The binder covered a patch of helix and neighboring loops on a UBC core domain-containing protein from Pleistophoridae. The helix offered aromatic side chains to pack against, while the loops mixed polar and charged groups with small nonpolar surfaces.

Target sequence: MKLNKMNVRFLKEVKNLKNSMPAHFKLVTHNNTTLILDVYGAPSTIYSGEIFTLKIEINDNYPIDPPTAVFIKNIPENEHVYTNGHICISVLHDDWSPAMTLEMVVIAILSMLSDAKKKSKPPDNYFYTVFKRNKSPRDTKWVYHK

Starting binder, 74 residues: DKLKKELIKLAKEIIRLIKRLSKTGKIDKFRMKKMIDEVEEILKEVEKNKFDKKEIKKFIKLFKKFIEVLEKKQ

The binder's helix 2 ran from the target's Cys88 loop toward its Phe127, and helix 3 lay along the target's Pro123, Tyr126, Phe127 and Phe131. All structures and binding outcomes here were computed, not measured.

## Variant 1: helix 2

K34D with E38I was predicted to impair binding. The binder's Lys34 had rested on the target's Cys88, and Glu38 on the target's Phe127 and Trp142, close to the like-charged Asp124. The variant could not be placed reliably, so neither edit could be singled out.

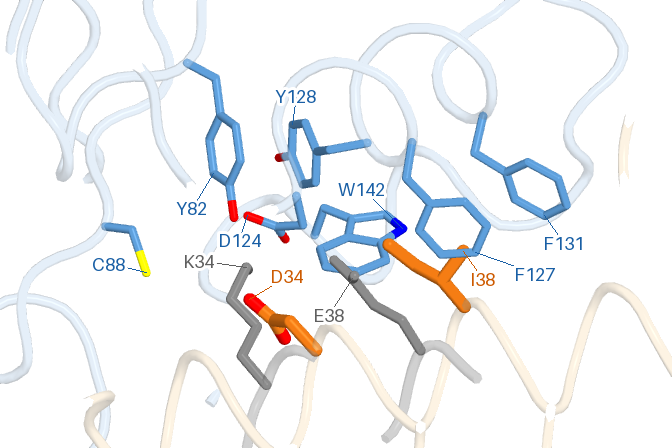
E38I and K34D near the target's Cys88, Asp124 and Phe127, with old side chains gray, new ones orange and target residues blue. Each close-up shows one of several predicted models, with close polar atoms joined by dashes; the text counts only contacts that most of the models share.

## Variant 2: helix 2

K34R and E45R improved predicted binding, and both were carried forward. The binder's Arg34 kept the contact with the target's Cys88 and added a hydrogen bond to His93, plausibly through its longer reach. Arg45 only grazed the target's Trp142 and Tyr144, where Glu45 had made no lasting contact.

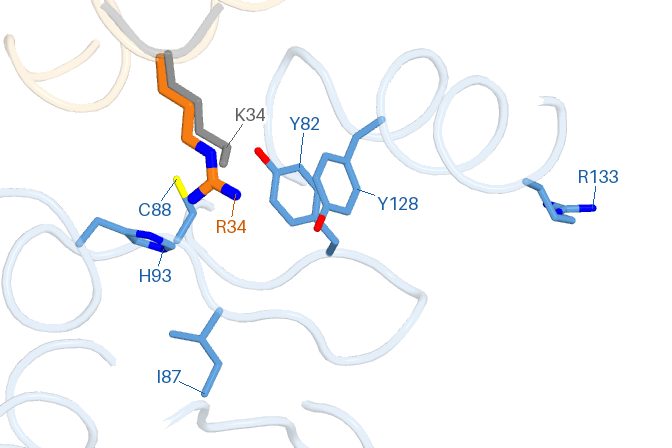
K34R with the target's Tyr82, Cys88 and His93.

## Variant 3: helix 3

The calculation disfavored E55Q with F59Y. The binder's Glu55 had no stable partner, while Phe59 lay against the target's Phe131. Tyrosine adds only a hydroxyl to that ring, yet the model gave no dependable pose, leaving the loss unexplained.

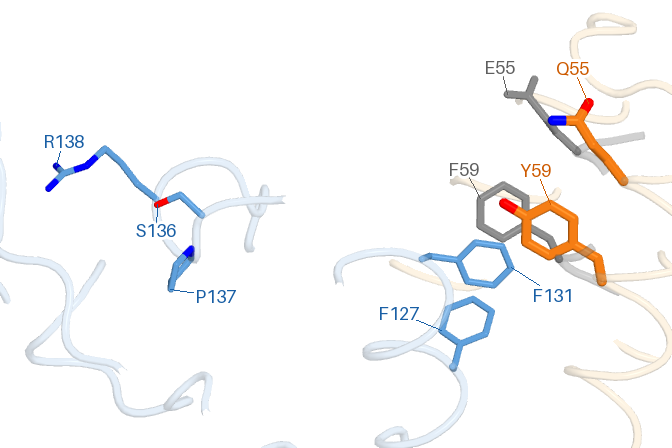
F59Y and E55Q with the target's Phe127 and Phe131.

## Variant 4: helices 2 and 3

With E38M and K58E, predicted binding was reduced. The binder's Met38 removed a negative charge beside the target's Asp124 and packed against Asp124, Phe127 and Trp142. Glu58 lost the faint touch Lys58 had made on the target's Val130. These contacts did not account for the drop.

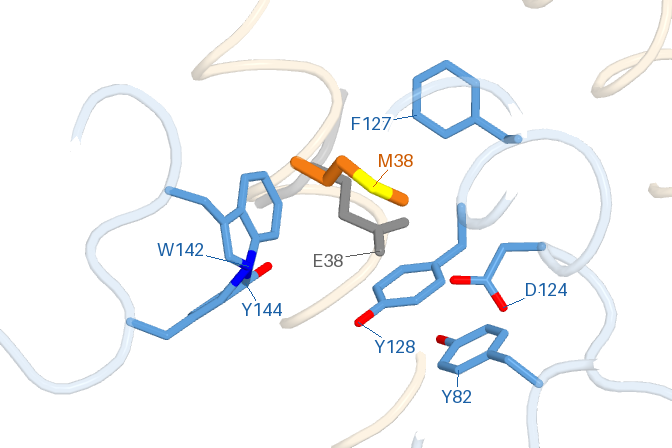
E38M with the target's Asp124, Phe127 and Trp142.

## Variant 5: helices 2 and 3

F30L, K58G, F63L and K73L made binding far less likely, by the model, and left no trustworthy pose. The binder's Phe30 had covered the target's Cys88, Ile89, Ser90, His93 and Asp94. Phe63 had met the target's Phe127, and Lys73 had formed a salt bridge with its Glu79. Lost packing, lost charge or a helix loosened by glycine could each have mattered.

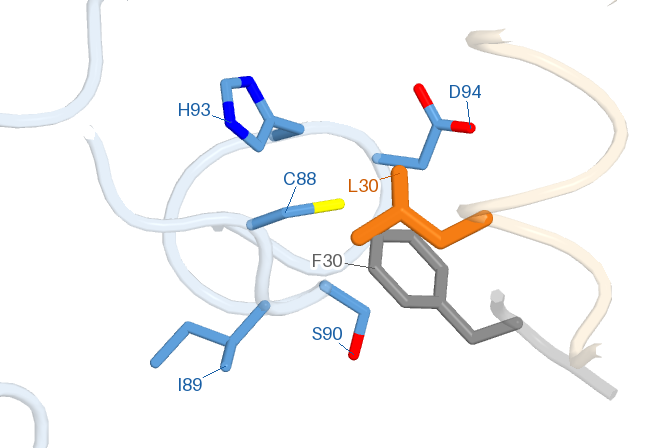
F30L with the target's Cys88, Ile89, Ser90, His93 and Asp94.

## Variant 6: helix 3

K58E paired with F59Y was strongly disfavored by the calculation. The binder's Lys58 and Phe59 had sat beside the target's Val130 and Phe131, respectively. No reliable complex emerged to show what the reversed charge or added hydroxyl did there.

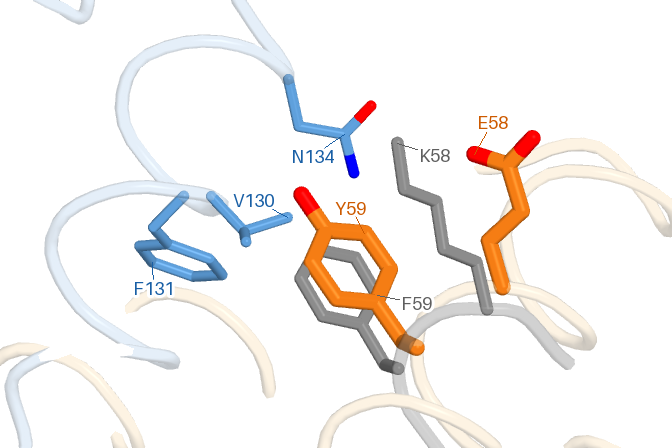
F59Y and K58E with the target's Val130, Phe131 and Asn134.

## Variant 7: a loop and helix 3

D28T and K73I were predicted to impair binding severely. The binder's Asp28 had only brushed the target's His80, but Lys73 had paired with Glu79 and leaned on Pro123. Isoleucine cannot form that salt bridge, a plausible cause, though the variant's placement was too uncertain to tell.

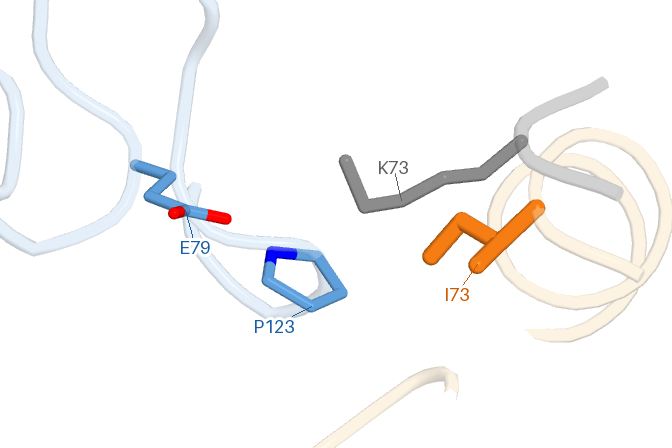
K73I with the target's Glu79 and Pro123.

## Variant 8: helices 2 and 3

I42V with L62A was favored by the calculation and became the best design so far. The binder's Val42 kept the target's Phe127 but let go of Phe131. Ala62 touched both Tyr126 and Phe127 on the target, where leucine had reached only Tyr126, and the binder's Phe59 also gained Phe127. Smaller side chains may have let the helices settle around that ring.

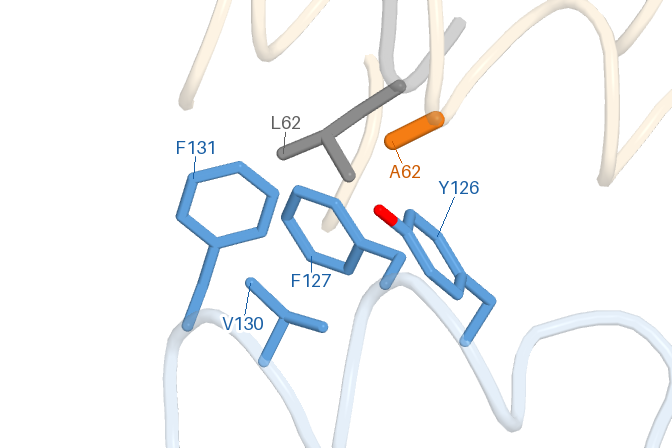
L62A with the target's Tyr126, Phe127, Val130 and Phe131.

## Variant 9: helices 2 and 3

Predicted binding improved with E38M and F59Y, and both were kept. The binder's Met38 replaced an acid near the target's Asp124 with a flexible nonpolar chain against Phe127, Tyr128, Phe131 and Trp142. Tyr59 added the target's Val130 to its existing aromatic contacts. Both edits had appeared in disfavored variants, so their value probably depended on context, perhaps the room opened at binder positions 42 and 62.

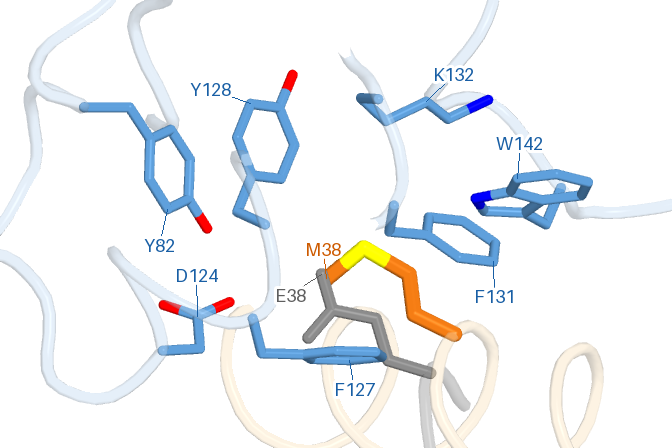
E38M with the target's Asp124, Phe127, Tyr128, Phe131 and Trp142.

## Variant 10: helices 2 and 3

Combining F30I, E41Q, K44P and A62G sharply reduced predicted binding, with no credible pose. The binder's Phe30 lost the ring that had spanned the target's Cys88 loop, and Ala62 lost the methyl facing its Tyr126 and Phe127. Proline and glycine also tend to destabilize helices, so the fold itself may have suffered.

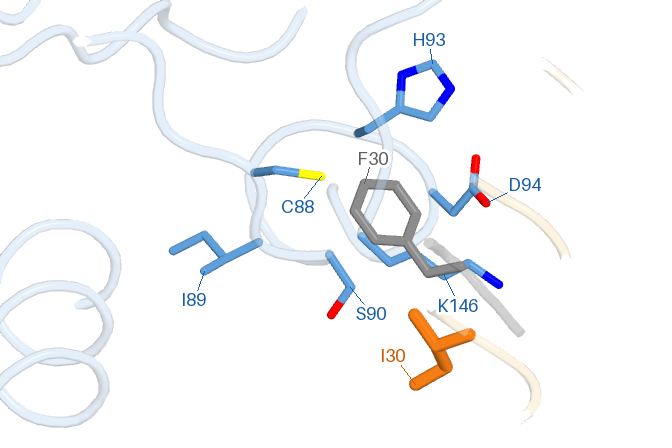
F30I with the target's Cys88, Ser90 and His93.

## Variant 11: helices 2 and 3

R45I and F63M left predicted binding essentially unchanged and were not kept. The binder's Ile45 gave up arginine's glancing contact with the target's Phe131 and Trp142, while Met63 met Phe127 as phenylalanine had. Position 63 apparently did not need a ring.

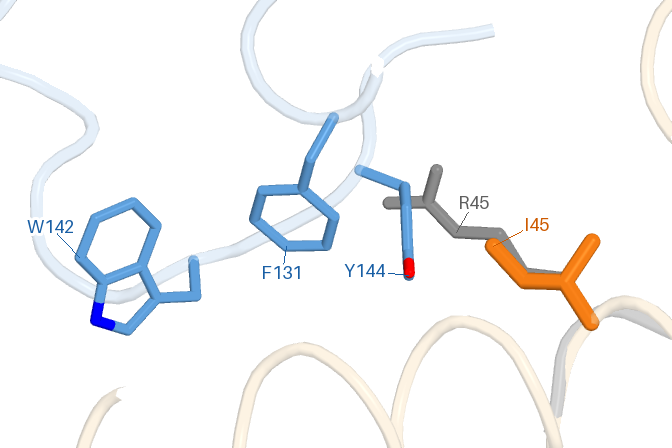
R45I with the target's Phe131, Trp142 and Tyr144.

## Variant 12: helix 3

The model made A62W with F63W far less likely to bind. The binder's Ala62 had fitted against the target's Tyr126 and Phe127, with Phe63 also on Phe127. Adjacent tryptophans probably overfilled this space, although no firm pose was available to confirm it.

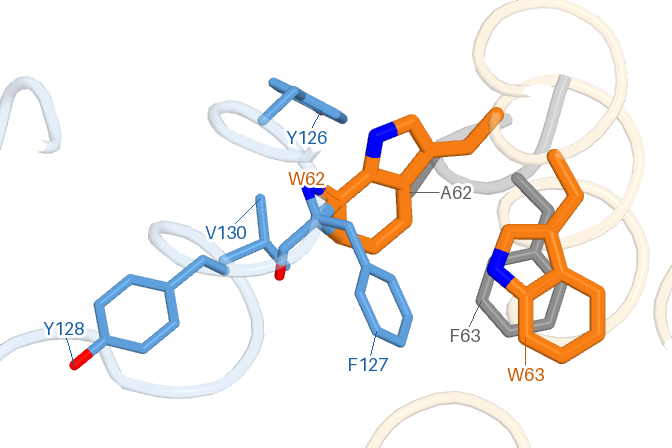
A62W and F63W with the target's Tyr126 and Phe127.

## Variant 13: helix 2

R31Y and E41F brought a large fall in predicted binding. The binder's Arg31 had hydrogen-bonded to the target's Glu79 backbone and His80, and formed a salt bridge with Asp124. Glu41 had lain against the target's Phe131 and Trp142. A rigid ring may have suited Arg31's polar site poorly, but the new arrangement was unresolved.

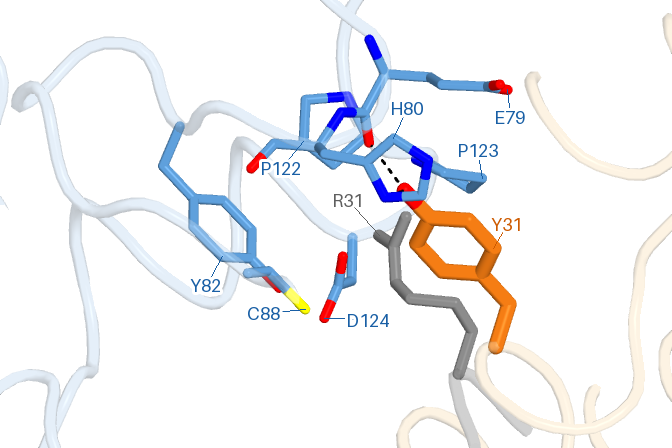
R31Y with the target's Glu79, His80 and Asp124.

## Variant 14: helices 2 and 3

R31A with F66Y was heavily disfavored by the calculation, which found no convincing pose. Alanine could make none of the side-chain hydrogen bonds of the binder's Arg31. Tyr66 added a hydroxyl where phenylalanine had nestled against the target's Pro123, Asp124 and Phe127. Either change could have been costly.

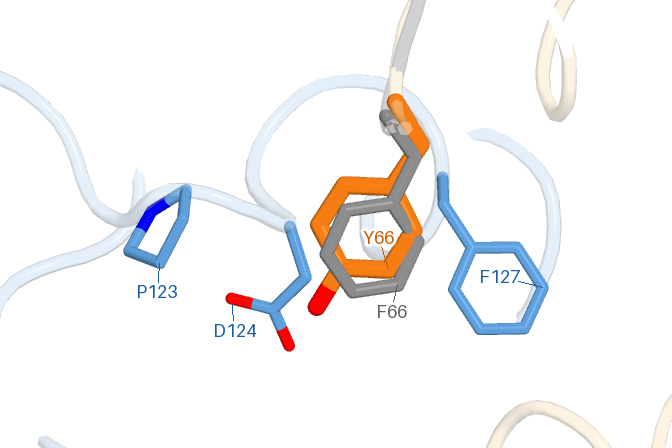
F66Y with the target's Pro123, Asp124 and Phe127, shown with the variant laid onto the earlier design's pose.

## Variant 15: helices 2 and 3

Together, M32A, K58E, F63L and V69N were predicted to improve binding, and all were carried forward. The binder's Lys58 had sat near the target's like-charged Arg133, whereas Glu58 formed a salt bridge with it and a hydrogen bond to Asn134. Asn69 added a hydrogen bond to the target's Pro123 backbone, Leu63 stayed on Phe127, and position 32 remained out of contact.

The new polar pairings may explain the gain, though no edit was isolated. K58E had been part of disfavored variants before, when the binder did not yet carry Val42 and Ala62.

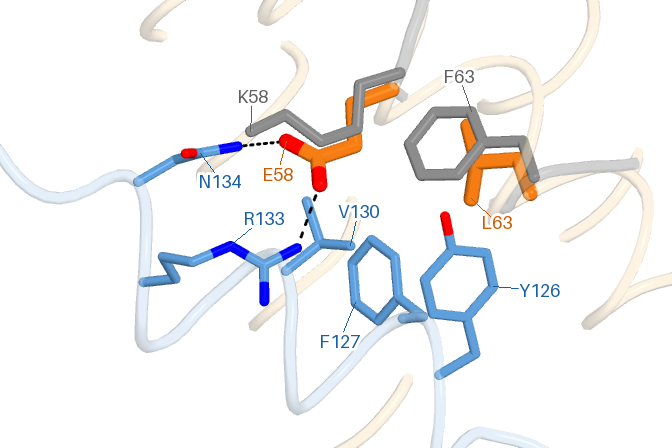
K58E and F63L with the target's Phe127, Val130, Arg133 and Asn134.

## Variant 16: helices 2 and 3

Predicted binding dropped steeply with R34H, Y59D, K65Q and N69S. The binder's Asp59 hydrogen-bonded to the target's Asn134 but lost tyrosine's packing on Phe127, Val130 and Phe131, and Ser69 lost the bond to the Pro123 backbone. His34 traded the target's His93 for Tyr82 and Cys88, while Gln65 settled on Tyr126. Those new contacts seemingly could not make up for the losses.

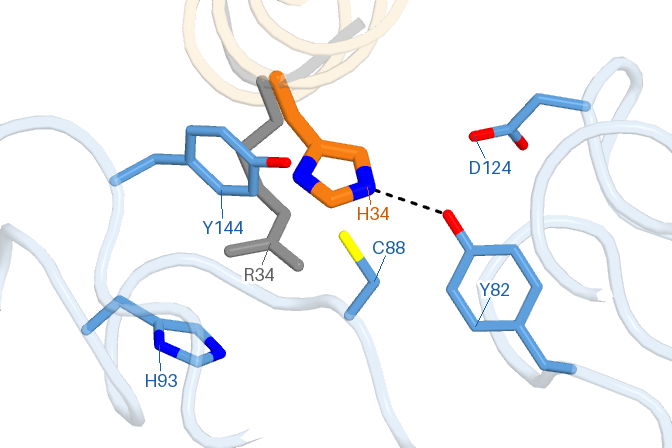
R34H with the target's Tyr82, Cys88 and His93.

## Variant 17: helix 2 and a loop

K44D and K50Q made no appreciable difference to predicted binding and were not adopted. Neither binder position held a lasting contact with the target before or after, which probably explains why changing their charges mattered so little.

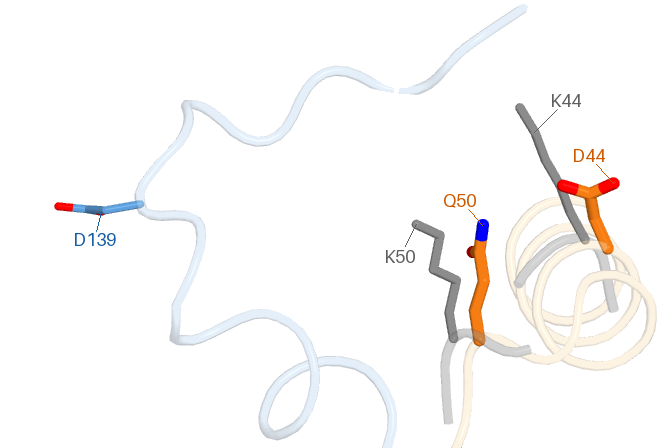
K50Q and K44D with the target's Asp139.

## Variant 18: helices 2 and 3

With R31Q, M38L, Y59F and L63F, predicted binding was about the same, so the best design so far stood. The binder's Gln31 lost the salt bridge to the target's Asp124 but kept the hydrogen bonds to the Glu79 backbone and His80, suggesting that these mattered more than charge. Leu38, Phe59 and Phe63 preserved the packing around the target's Phe127.

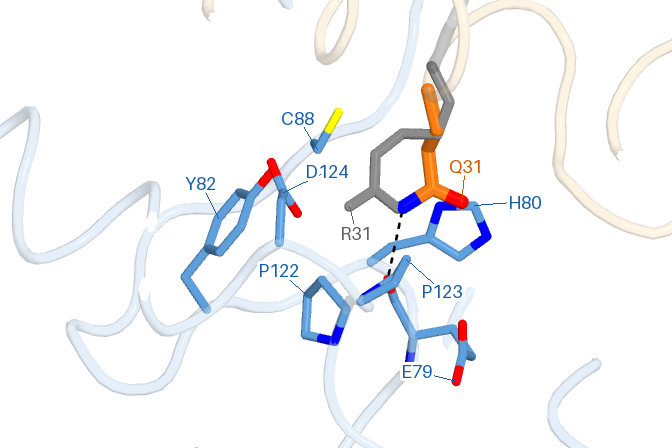
R31Q with the target's Glu79, His80 and Asp124.

## Variant 19: helices 2 and 3

F30L, V39I, E58S and F66L were predicted to impair binding greatly. The binder's Leu30 fell short of the target's His93 and Asp94, Leu66 lost Pro123 and Phe127, and Ser58 gave up the links to Arg133 and Asn134. Ile39 still met the target's Phe127. The interface thinned in several places at once, so no single edit could be blamed.

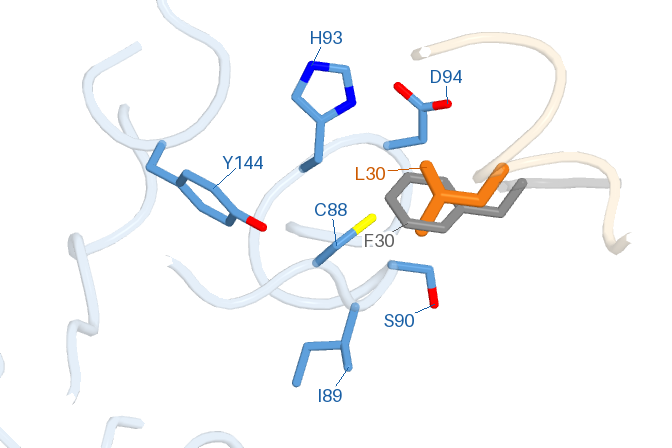
F30L with the target's Cys88, Ile89, Ser90, His93 and Asp94.

## What the target wanted

The best design overall was variant 15, with a confidently modelled interface and far better predicted binding than the start. It carried M32A, K34R, E38M, I42V, E45R, K58E, F59Y, L62A, F63L and V69N.

Final sequence: DKLKKELIKLAKEIIRLIKRLSKTGKIDKFRAKRMIDMVEEVLKRVEKNKFDKKEIKEYIKALKKFIENLEKKQ

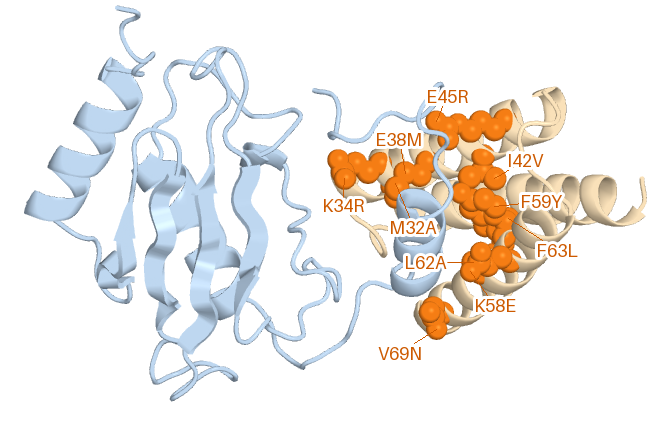
The final complex, with the target pale blue, the binder pale orange and side chains that differ from the start as orange spheres.

The predictions favored a close nonpolar fit around the target's Phe127 and Phe131. On the binder, that meant methionine or leucine at 38, an aromatic ring at 59, and compact valine and alanine at 42 and 62, with leucine, methionine or phenylalanine tolerated at 63. They also favored keeping the binder's Phe30 on the target's Cys88 loop and Phe66 by its Pro123, although neither was edited alone.

Around this core, the calculation favored polar side chains with partners to meet: binder Arg31 or Gln31 for the target's Glu79 backbone and His80, Arg34 for His93, Glu58 for Arg133, Asn69 for the Pro123 backbone, and Lys73 for Glu79. It disfavored variants that shrank the binder's phenylalanines at 30 or 66, put tryptophans at 62 and 63, removed the lysine at 73, or introduced glycine or proline into the helices.